Mutations in a nanobody modelled against a Parcubacteria peptidase A2 domain

An exposed protein surface that mixes hydrocarbon, backbone polar groups and charged side chains poses a chemical problem: a binder must cover the greasy parts while replacing the hydrogen bonds that the polar parts give up with water. Here a nanobody meets such a surface on a peptidase A2 domain-containing protein from the Parcubacteria group. All structures and effects on binding are computer predictions, not measurements.

The target sequence is: MAWSKYKYTCQADGEGGFACDLPFIVVKLHLGSRTMRVTALIDSGCTTTHIRTDIASALGLDLSAAKEKNSSGITGSAIGKHLKMQIEIEGHGGPFESPAVFIPSLPVPMLLGQNNFFDKFNVKFEKQKASFFIERIAD

The starting nanobody is: EVQLVESGGGLVQAGGSLGLSCSASGLVLSAYDVGWYRQAPGKQREFVARITVLGIINYADTVKGRFTISRDNAKNTVYLQMNSLKPEDTAVYYCSSRLLGESPYWGQGTLVTVSS

Modelled complex:
């Protein structure tokens, strides 16, 4: 599949302008026939994909069966509930399974990490043009 | 089905205060950029305030220092506290939520009338 182009997310900077600093994309989470679309940050410094626990609750996901263990990235380590999730980036070959850690205090809805996102997608950042690109790696 | 429902509108005297609420069903507001917009009769809808997925808050210049947006994730609700109201704040206020790069969901609106 060819590269898809995305824009860095622009947010108002409090001075009447905008800052276009972060590579967010929309992902679709699947639980059986239920789906939910969330904004996710592409985070090469994160090993396991992180999902905020209120997202799990809204999707109806039962975390009681999840193992509690440390997760780590360049921002430090946290204890979270670990489960596998079906994640889809629309237009990029349908859902794929990813390990995920559910964190109550995550400052974004979701982080896409090294395992299973970067394993399955090439990412190219052209920050000077406020753009990034995603290409799903052929199975 | 996604639904956004605004409430808290009404008639208030200039200088007064009013709190608006936006409740959602069918989506989690904390996973969306959520904003308040307003439309006076015969005018275009204009931006008032926004809270992003990162929790970054923006205000239109015309409301800075008078309006406060906040979010209660447990209630799946976003609020707009409006203080020091002026007659030019009279409008229908709309709650809006959107994912990046997509068309927003809109509520039906709540009327705020500020009398002189």
């Amino acid at each position: 599949m060819a590269w898809s182009k995305y824009k860095y997310t622009c947010q108002a900077d409090g001075e009447g302008g905008f800052a276009c600093d972060l590579p967010f994309i929309v992902v679709k989470l699947h639980l059986g026939s239920r789906t939910m679309r969330v904004t996710a940050l592409i985070d090469s410094g994160c090993t396991t994909t992180h999902i905020r626990t209120d997202i799990a609750s809204a999707l109806g996901l039962d975390l009681s069966a999840a193992k509690e263990k440390n997760s780590s990235g360049i921002t430090g380590s946290a204890i979270g509930k670990h489960l596998k999730m079906q994640i889809e980036i629309e237009g990029h070959g349908g859902p794929f399974e990813s390990p995920a850690v559910f964190i109550p205090s995550l400052p974004v809805p979701m982080l896409l990490g090294q395992n299973n996102f970067f394993d399955k997608f090439n990412v190219k950042f052209e920050k000077q043009k406020a753009s990034f690109f995603i290409e799903r790696i052929a199975d | 089905e996604v639904q956004l429902v605004e409430s808290g509108g009404g008639l208030v005297q200039a200088g007064g205060s009013l709190g608006l609420s936006c409740s959602a069903s069918g989506l989690v507001l904390s996973a969306y950029d959520v904003g308040w917009y307003r439309q006076a009769p015969g005018k275009q809808r204009e931006f008032v305030a926004r809270i992003t997925v990162l929790g970054i808050i923006n205000y239109a210049d015309t409301v800075k220092g008078r309006f406060t947006i906040s979010r209660d994730n447990a209630k799946n609700t976003v609020y707009l506290q409006m203080n020091s109201l002026k007659p030019e704040d009279t409008a229908v206020y709309y709650c809006s939520s959107r994912l990046l790069g997509e068309s927003p969901y809109w509520g039906q609106g709540t009327l705020v009338t500020v009398s002189s």

Residues are numbered sequentially along each chain, without an antibody numbering scheme. Each step mutates the running best, initially the starting nanobody, and is compared with it.

Step 1 pairs N58→L in CDR2 with L99→E in CDR3. Neither original residue has known contacts, because the starting nanobody cannot be placed reliably on the target. The double mutant is predicted to bind worse and is dropped. Its placement is also uncertain, so no contact explains the loss, and neither mutation can be singled out.

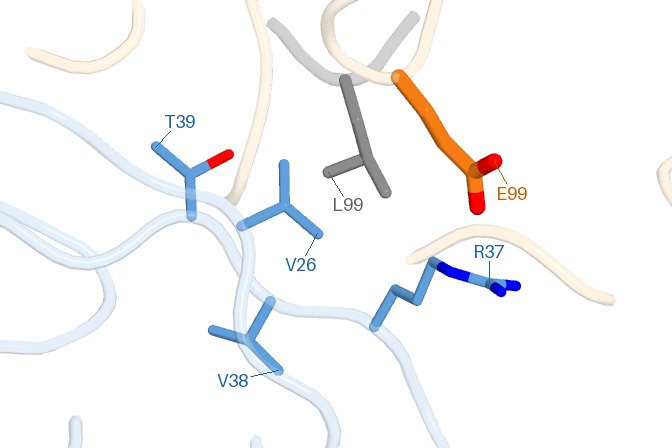
L99→E is shown with target V26, R37, V38 and T39, with the old side chain gray, the new one orange and target residues blue, as in all close-ups. In every panel, a dashed line is a polar contact in that particular model; a bond that most other predictions lack is treated as absent in the text.

Step 2 makes L100→V in CDR3, again at a residue with no dependable contacts. Predicted binding is better, and this design becomes the running best. The nanobody now has a defined position, with V100 against F24 and I25 on a target strand. The shorter, β-branched valine may fit this hydrophobic patch more neatly than leucine.

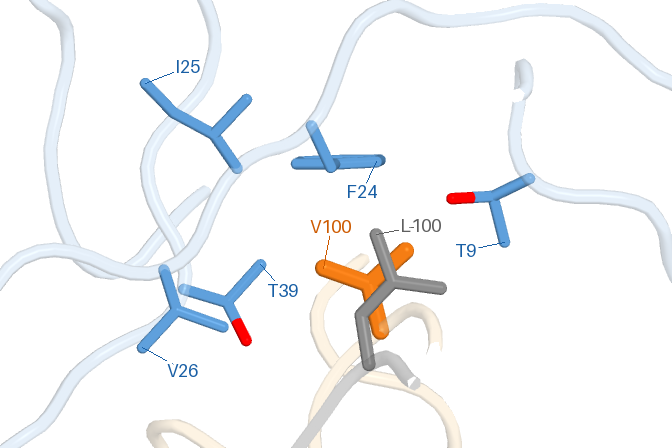
L100→V is shown with target T9, F24, I25, V26 and T39.

Step 3 tests V53→F in CDR2, where the valine rests on target F24, T39 and P109. The mutant is predicted to bind about as well and is not kept. The ring retains those partners and reaches target T9, while binder T52 gains a hydrogen bond to target Q11. These additions bring no evident benefit, perhaps because valine already covers the useful surface.

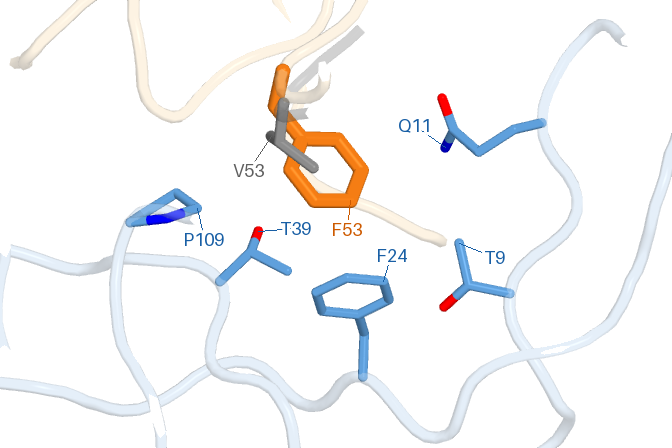
V53→F appears beside target T9, Q11, F24, T39 and P109.

Step 4 combines T52→Q in CDR2 with L99→S. The threonine only grazes target Q11, and the leucine lies against target V26, R37 and V38. Together the mutations are predicted to bind far better, and both are carried forward. Q52 packs against target Q11, and S99 hydrogen-bonds to target T39.

The changes extend to CDR1: binder G26 and V28 now form backbone-to-backbone hydrogen bonds with target R37, and V28 contacts target V38. Binder V53 loses its contact with target T39. Removing the leucine may let CDR1 settle along the target strand, although the credit cannot be divided between the two mutations.

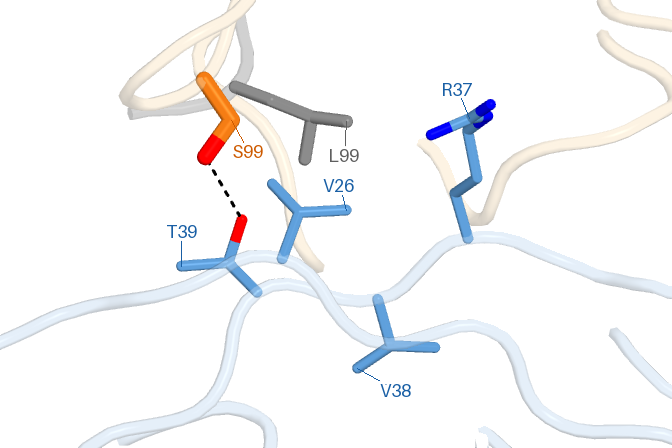
L99→S is drawn with target V26, R37, V38 and T39.

Step 5 introduces A31→M in CDR1. The alanine sits against target V38 and P109, and its backbone hydrogen-bonds to target T39. The prediction is for far worse binding, so alanine stays. The mutant has no reliable placement. A methyl group held this close to the target probably occupies a space too small for methionine.

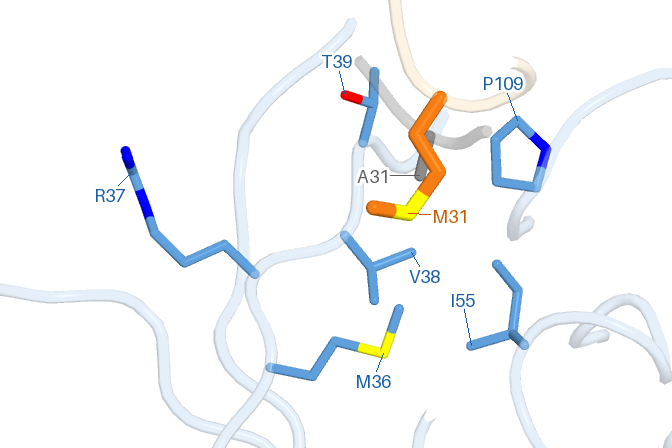
A31→M is shown among target M36, R37, V38, T39, I55 and P109.

Step 6 joins G26→V in CDR1 with S99→G. The glycine pairs with the backbone of target R37, and the serine hydrogen-bonds to target T39. This combination is predicted to bind far worse and is discarded. No trustworthy complex emerges. Valine may restrict a backbone shape that glycine allows, and glycine at 99 lacks the hydroxyl, so either mutation could be responsible.

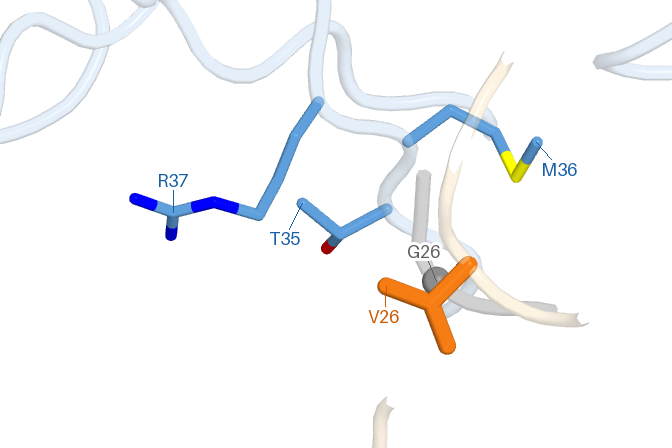
G26→V appears with target T35, M36 and R37.

Step 7 makes Y32→W in CDR1, replacing a ring that lies against target R37. Modelled binding is far worse, and tyrosine is retained. The nanobody again loses its defined position. Both aromatic residues can stack on arginine in principle, so the larger indole may simply not fit here.

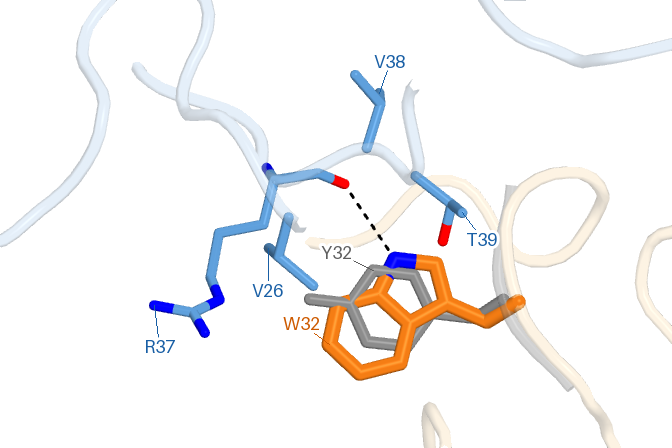
Y32→W is drawn beside target V26, R37, V38 and T39.

Step 8 applies S30→W and A31→F together. The serine hydrogen-bonds to target R52 and D54, while the alanine contacts target V38, T39 and P109. The pair is predicted to bind far worse and is set aside. The model cannot place it confidently. Crowding at 31 would agree with step 5, but the tryptophan also removes a hydroxyl and adds bulk of its own.

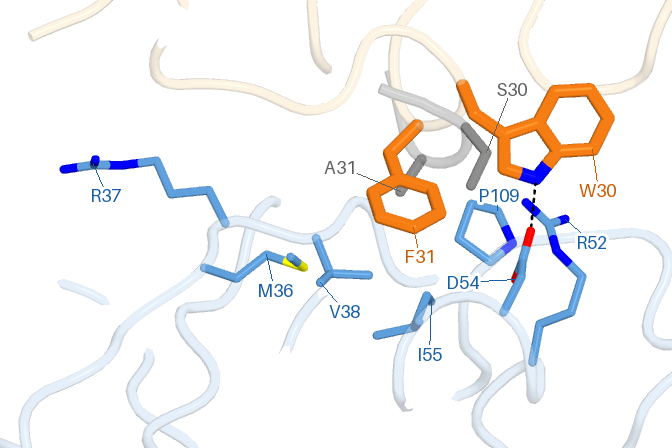
A31→F and S30→W are shown with target M36, R37, V38, R52, D54, I55 and P109.

Step 9 tries S99→N alone, changing the side chain that hydrogen-bonds to target T39. Far worse binding is predicted, and serine remains. There is no dependable complex to inspect. Since asparagine can also form hydrogen bonds, its size or geometry is the likelier problem.

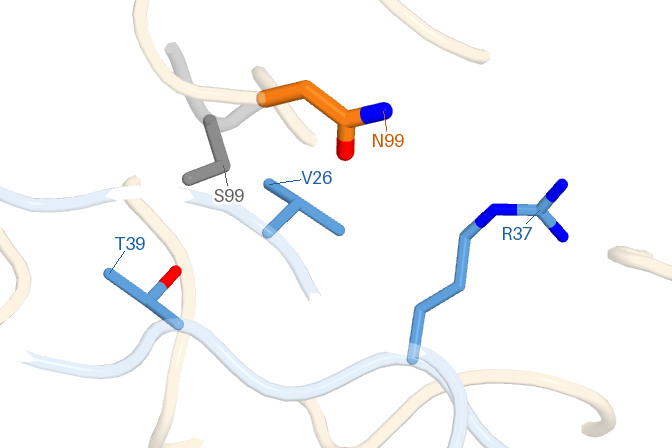
S99→N appears with target V26, R37 and T39.

Step 10 returns to V53→F, now in the presence of Q52 and S99, where the valine touches target F24 and P109. The mutant is predicted to bind better and becomes the running best. F53 keeps both partners and restores the contact with target T39, and binder V100 gains one with target T9. The ring plausibly fills a gap opened in step 4, which would explain why the same mutation made little difference in step 3.

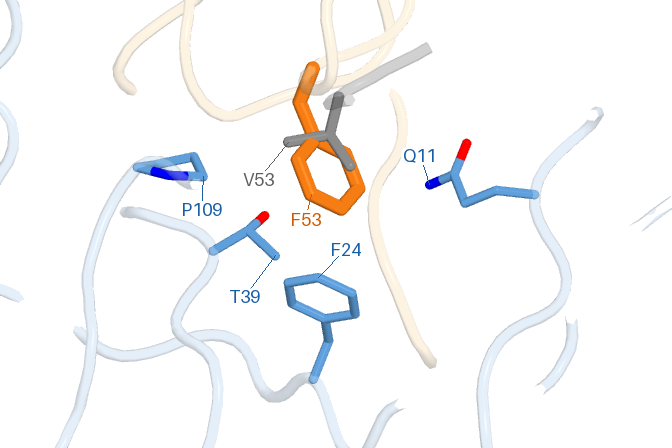
V53→F is drawn with target Q11, F24, T39 and P109.

Step 11 makes V28→I in CDR1. The valine nestles among target M36, V38, I55 and A58, with its backbone bonded to target R37. Predicted binding is essentially unchanged, so valine stays. Isoleucine preserves these contacts and also reaches target L59. The hydrophobic groove between strand and helix seems to accept an extra carbon without rewarding it.

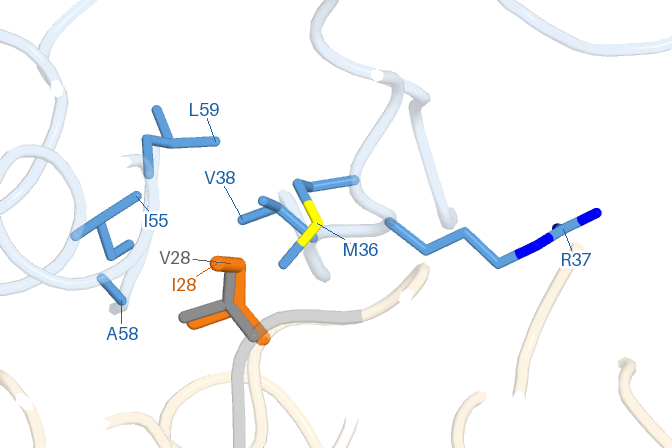
V28→I is shown among target M36, R37, V38, I55, A58 and L59.

Step 12 tests L54→Y in CDR2, where the leucine leans on V108 in a target loop. The variant is predicted to bind worse and is not adopted. Tyrosine leaves V108 and lies against target Q11 and F24 instead. The new contacts apparently fail to make up for the lost aliphatic pairing.

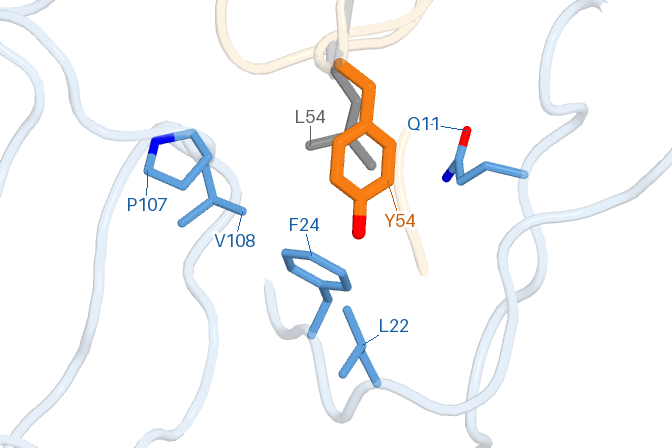
L54→Y appears beside target Q11, L22, F24, P107 and V108.

Step 13 repeats S99→N with F53 in place, the serine still being bonded to target T39. Once more the mutant is predicted to bind far worse, and serine is kept. This time a complex is defined, in which N99 retains a hydrogen bond to T39 and also touches target V26. The contacts alone do not explain the loss, though the larger amide may be awkward to bury here.

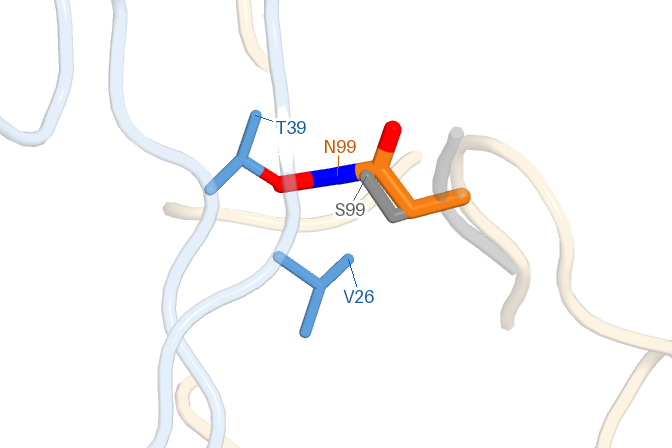
S99→N is shown next to target V26 and T39.

Step 14 introduces G101→D at a CDR3 position with no persistent target contact. The prediction shows no real change in binding, and glycine remains. The aspartate only brushes target Y6 and K7. It forms no salt bridge with the lysine and probably stays mostly in water.

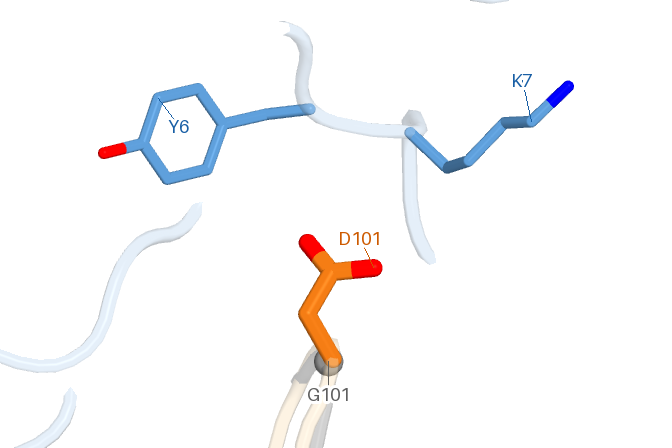
G101→D is drawn with target Y6 and K7.

Step 15 makes L27→F in CDR1, where the leucine packs against target R37. Binding is predicted to be far worse, so leucine is retained. Phenylalanine still touches R37, but framework residue N76 of the binder loses its contact with target A58. The ring may shift the loop and nearby framework, although this modest change hardly accounts for so large a loss.

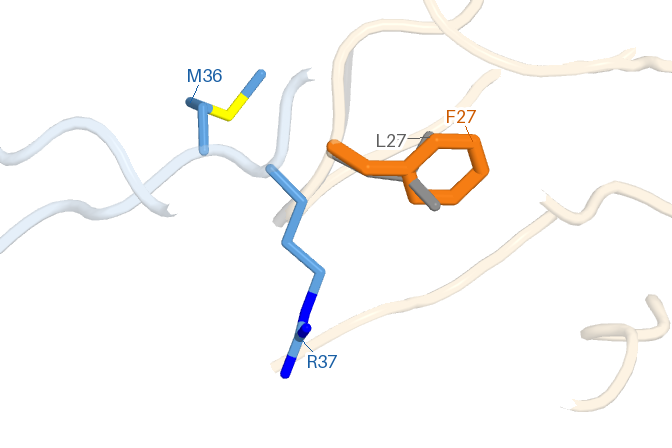
L27→F appears with target M36 and R37.

Step 16 tries D33→N at a CDR1 residue that has no steady partner on the target. The two designs are predicted to bind about equally, and the mutation is not kept. N33 skims target F18, while binder V100 loses touch with target T9. The negative charge at 33 seems to matter little.

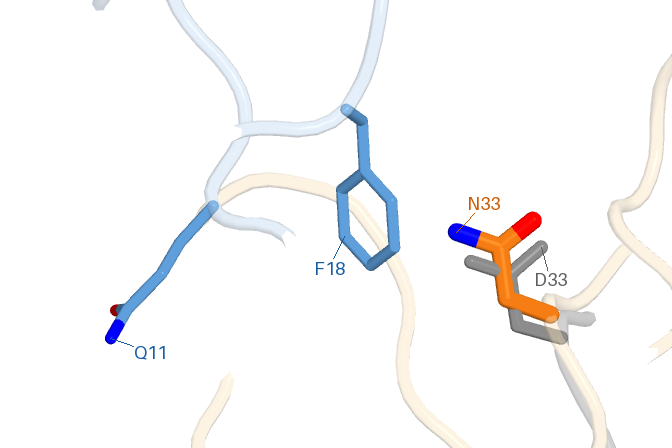
D33→N is shown beside target Q11 and F18.

Step 17 makes S30→Y. The serine hydrogen-bonds to target D54 and, through its backbone, to target R52. The mutant is predicted to bind far worse and is dropped. Y30 packs against target R52, D54 and I55 and still bonds to D54, but the backbone bond to R52 disappears, as does the packing of binder N73 on D54. Binder Q52 and F53 pick up contacts with target Q11 and T9, respectively, and binder R71 moves away from the like charge of target R52. These apparent gains do not compensate, suggesting that the ring displaces a close polar fit.

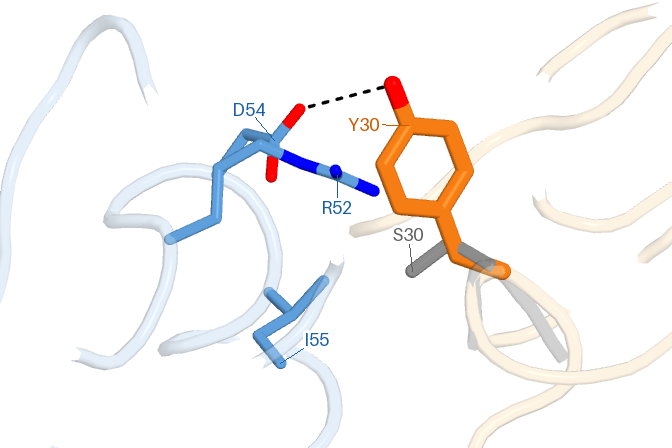
S30→Y is drawn with target R52, D54 and I55.

The overall best is the design from step 10, carrying T52→Q, V53→F, L99→S and L100→V. It is predicted to bind far better than the starting nanobody and has a confidently modelled interface.

Its sequence is: EVQLVESGGGLVQAGGSLGLSCSASGLVLSAYDVGWYRQAPGKQREFVARIQFLGIINYADTVKGRFTISRDNAKNTVYLQMNSLKPEDTAVYYCSSRSVGESPYWGQGTLVTVSS

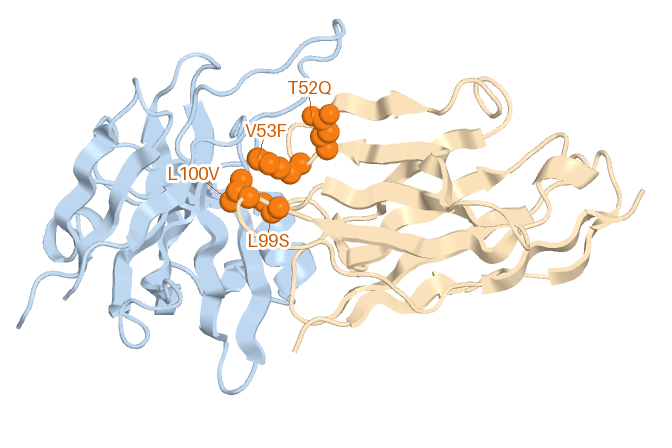
The whole final complex is shown with the target pale blue, the binder pale orange and the side chains that differ from the start as orange spheres.

The predictions favor a binder that lays CDR1 closely along the target strand from M36 to T39, with binder G26, V28 and A31 supplying backbone hydrogen bonds. Position 28 suits valine or isoleucine, position 30 a small polar residue facing target R52 and D54, and position 31 a side chain as small as alanine. Binder L27 and Y32 pack on target R37, which also forms a salt bridge with binder E102. Framework N73 and N76 add contacts with the target helix.

Beyond CDR1, the models favor serine at 99 for its compact hydrogen bond to target T39, along with hydrophobic cover: valine at 100 on target F24 and I25, phenylalanine at 53 on target F24, T39 and P109, and leucine at 54 on target V108. Binder Q52 has no steady contact in the final complex, and positions 33 and 101 appear peripheral. The changes to avoid are bulkier side chains at 27, 30, 31, 32 and 54, and asparagine at 99. Added bulk is predicted to help only at 53, where it appears to fill a gap.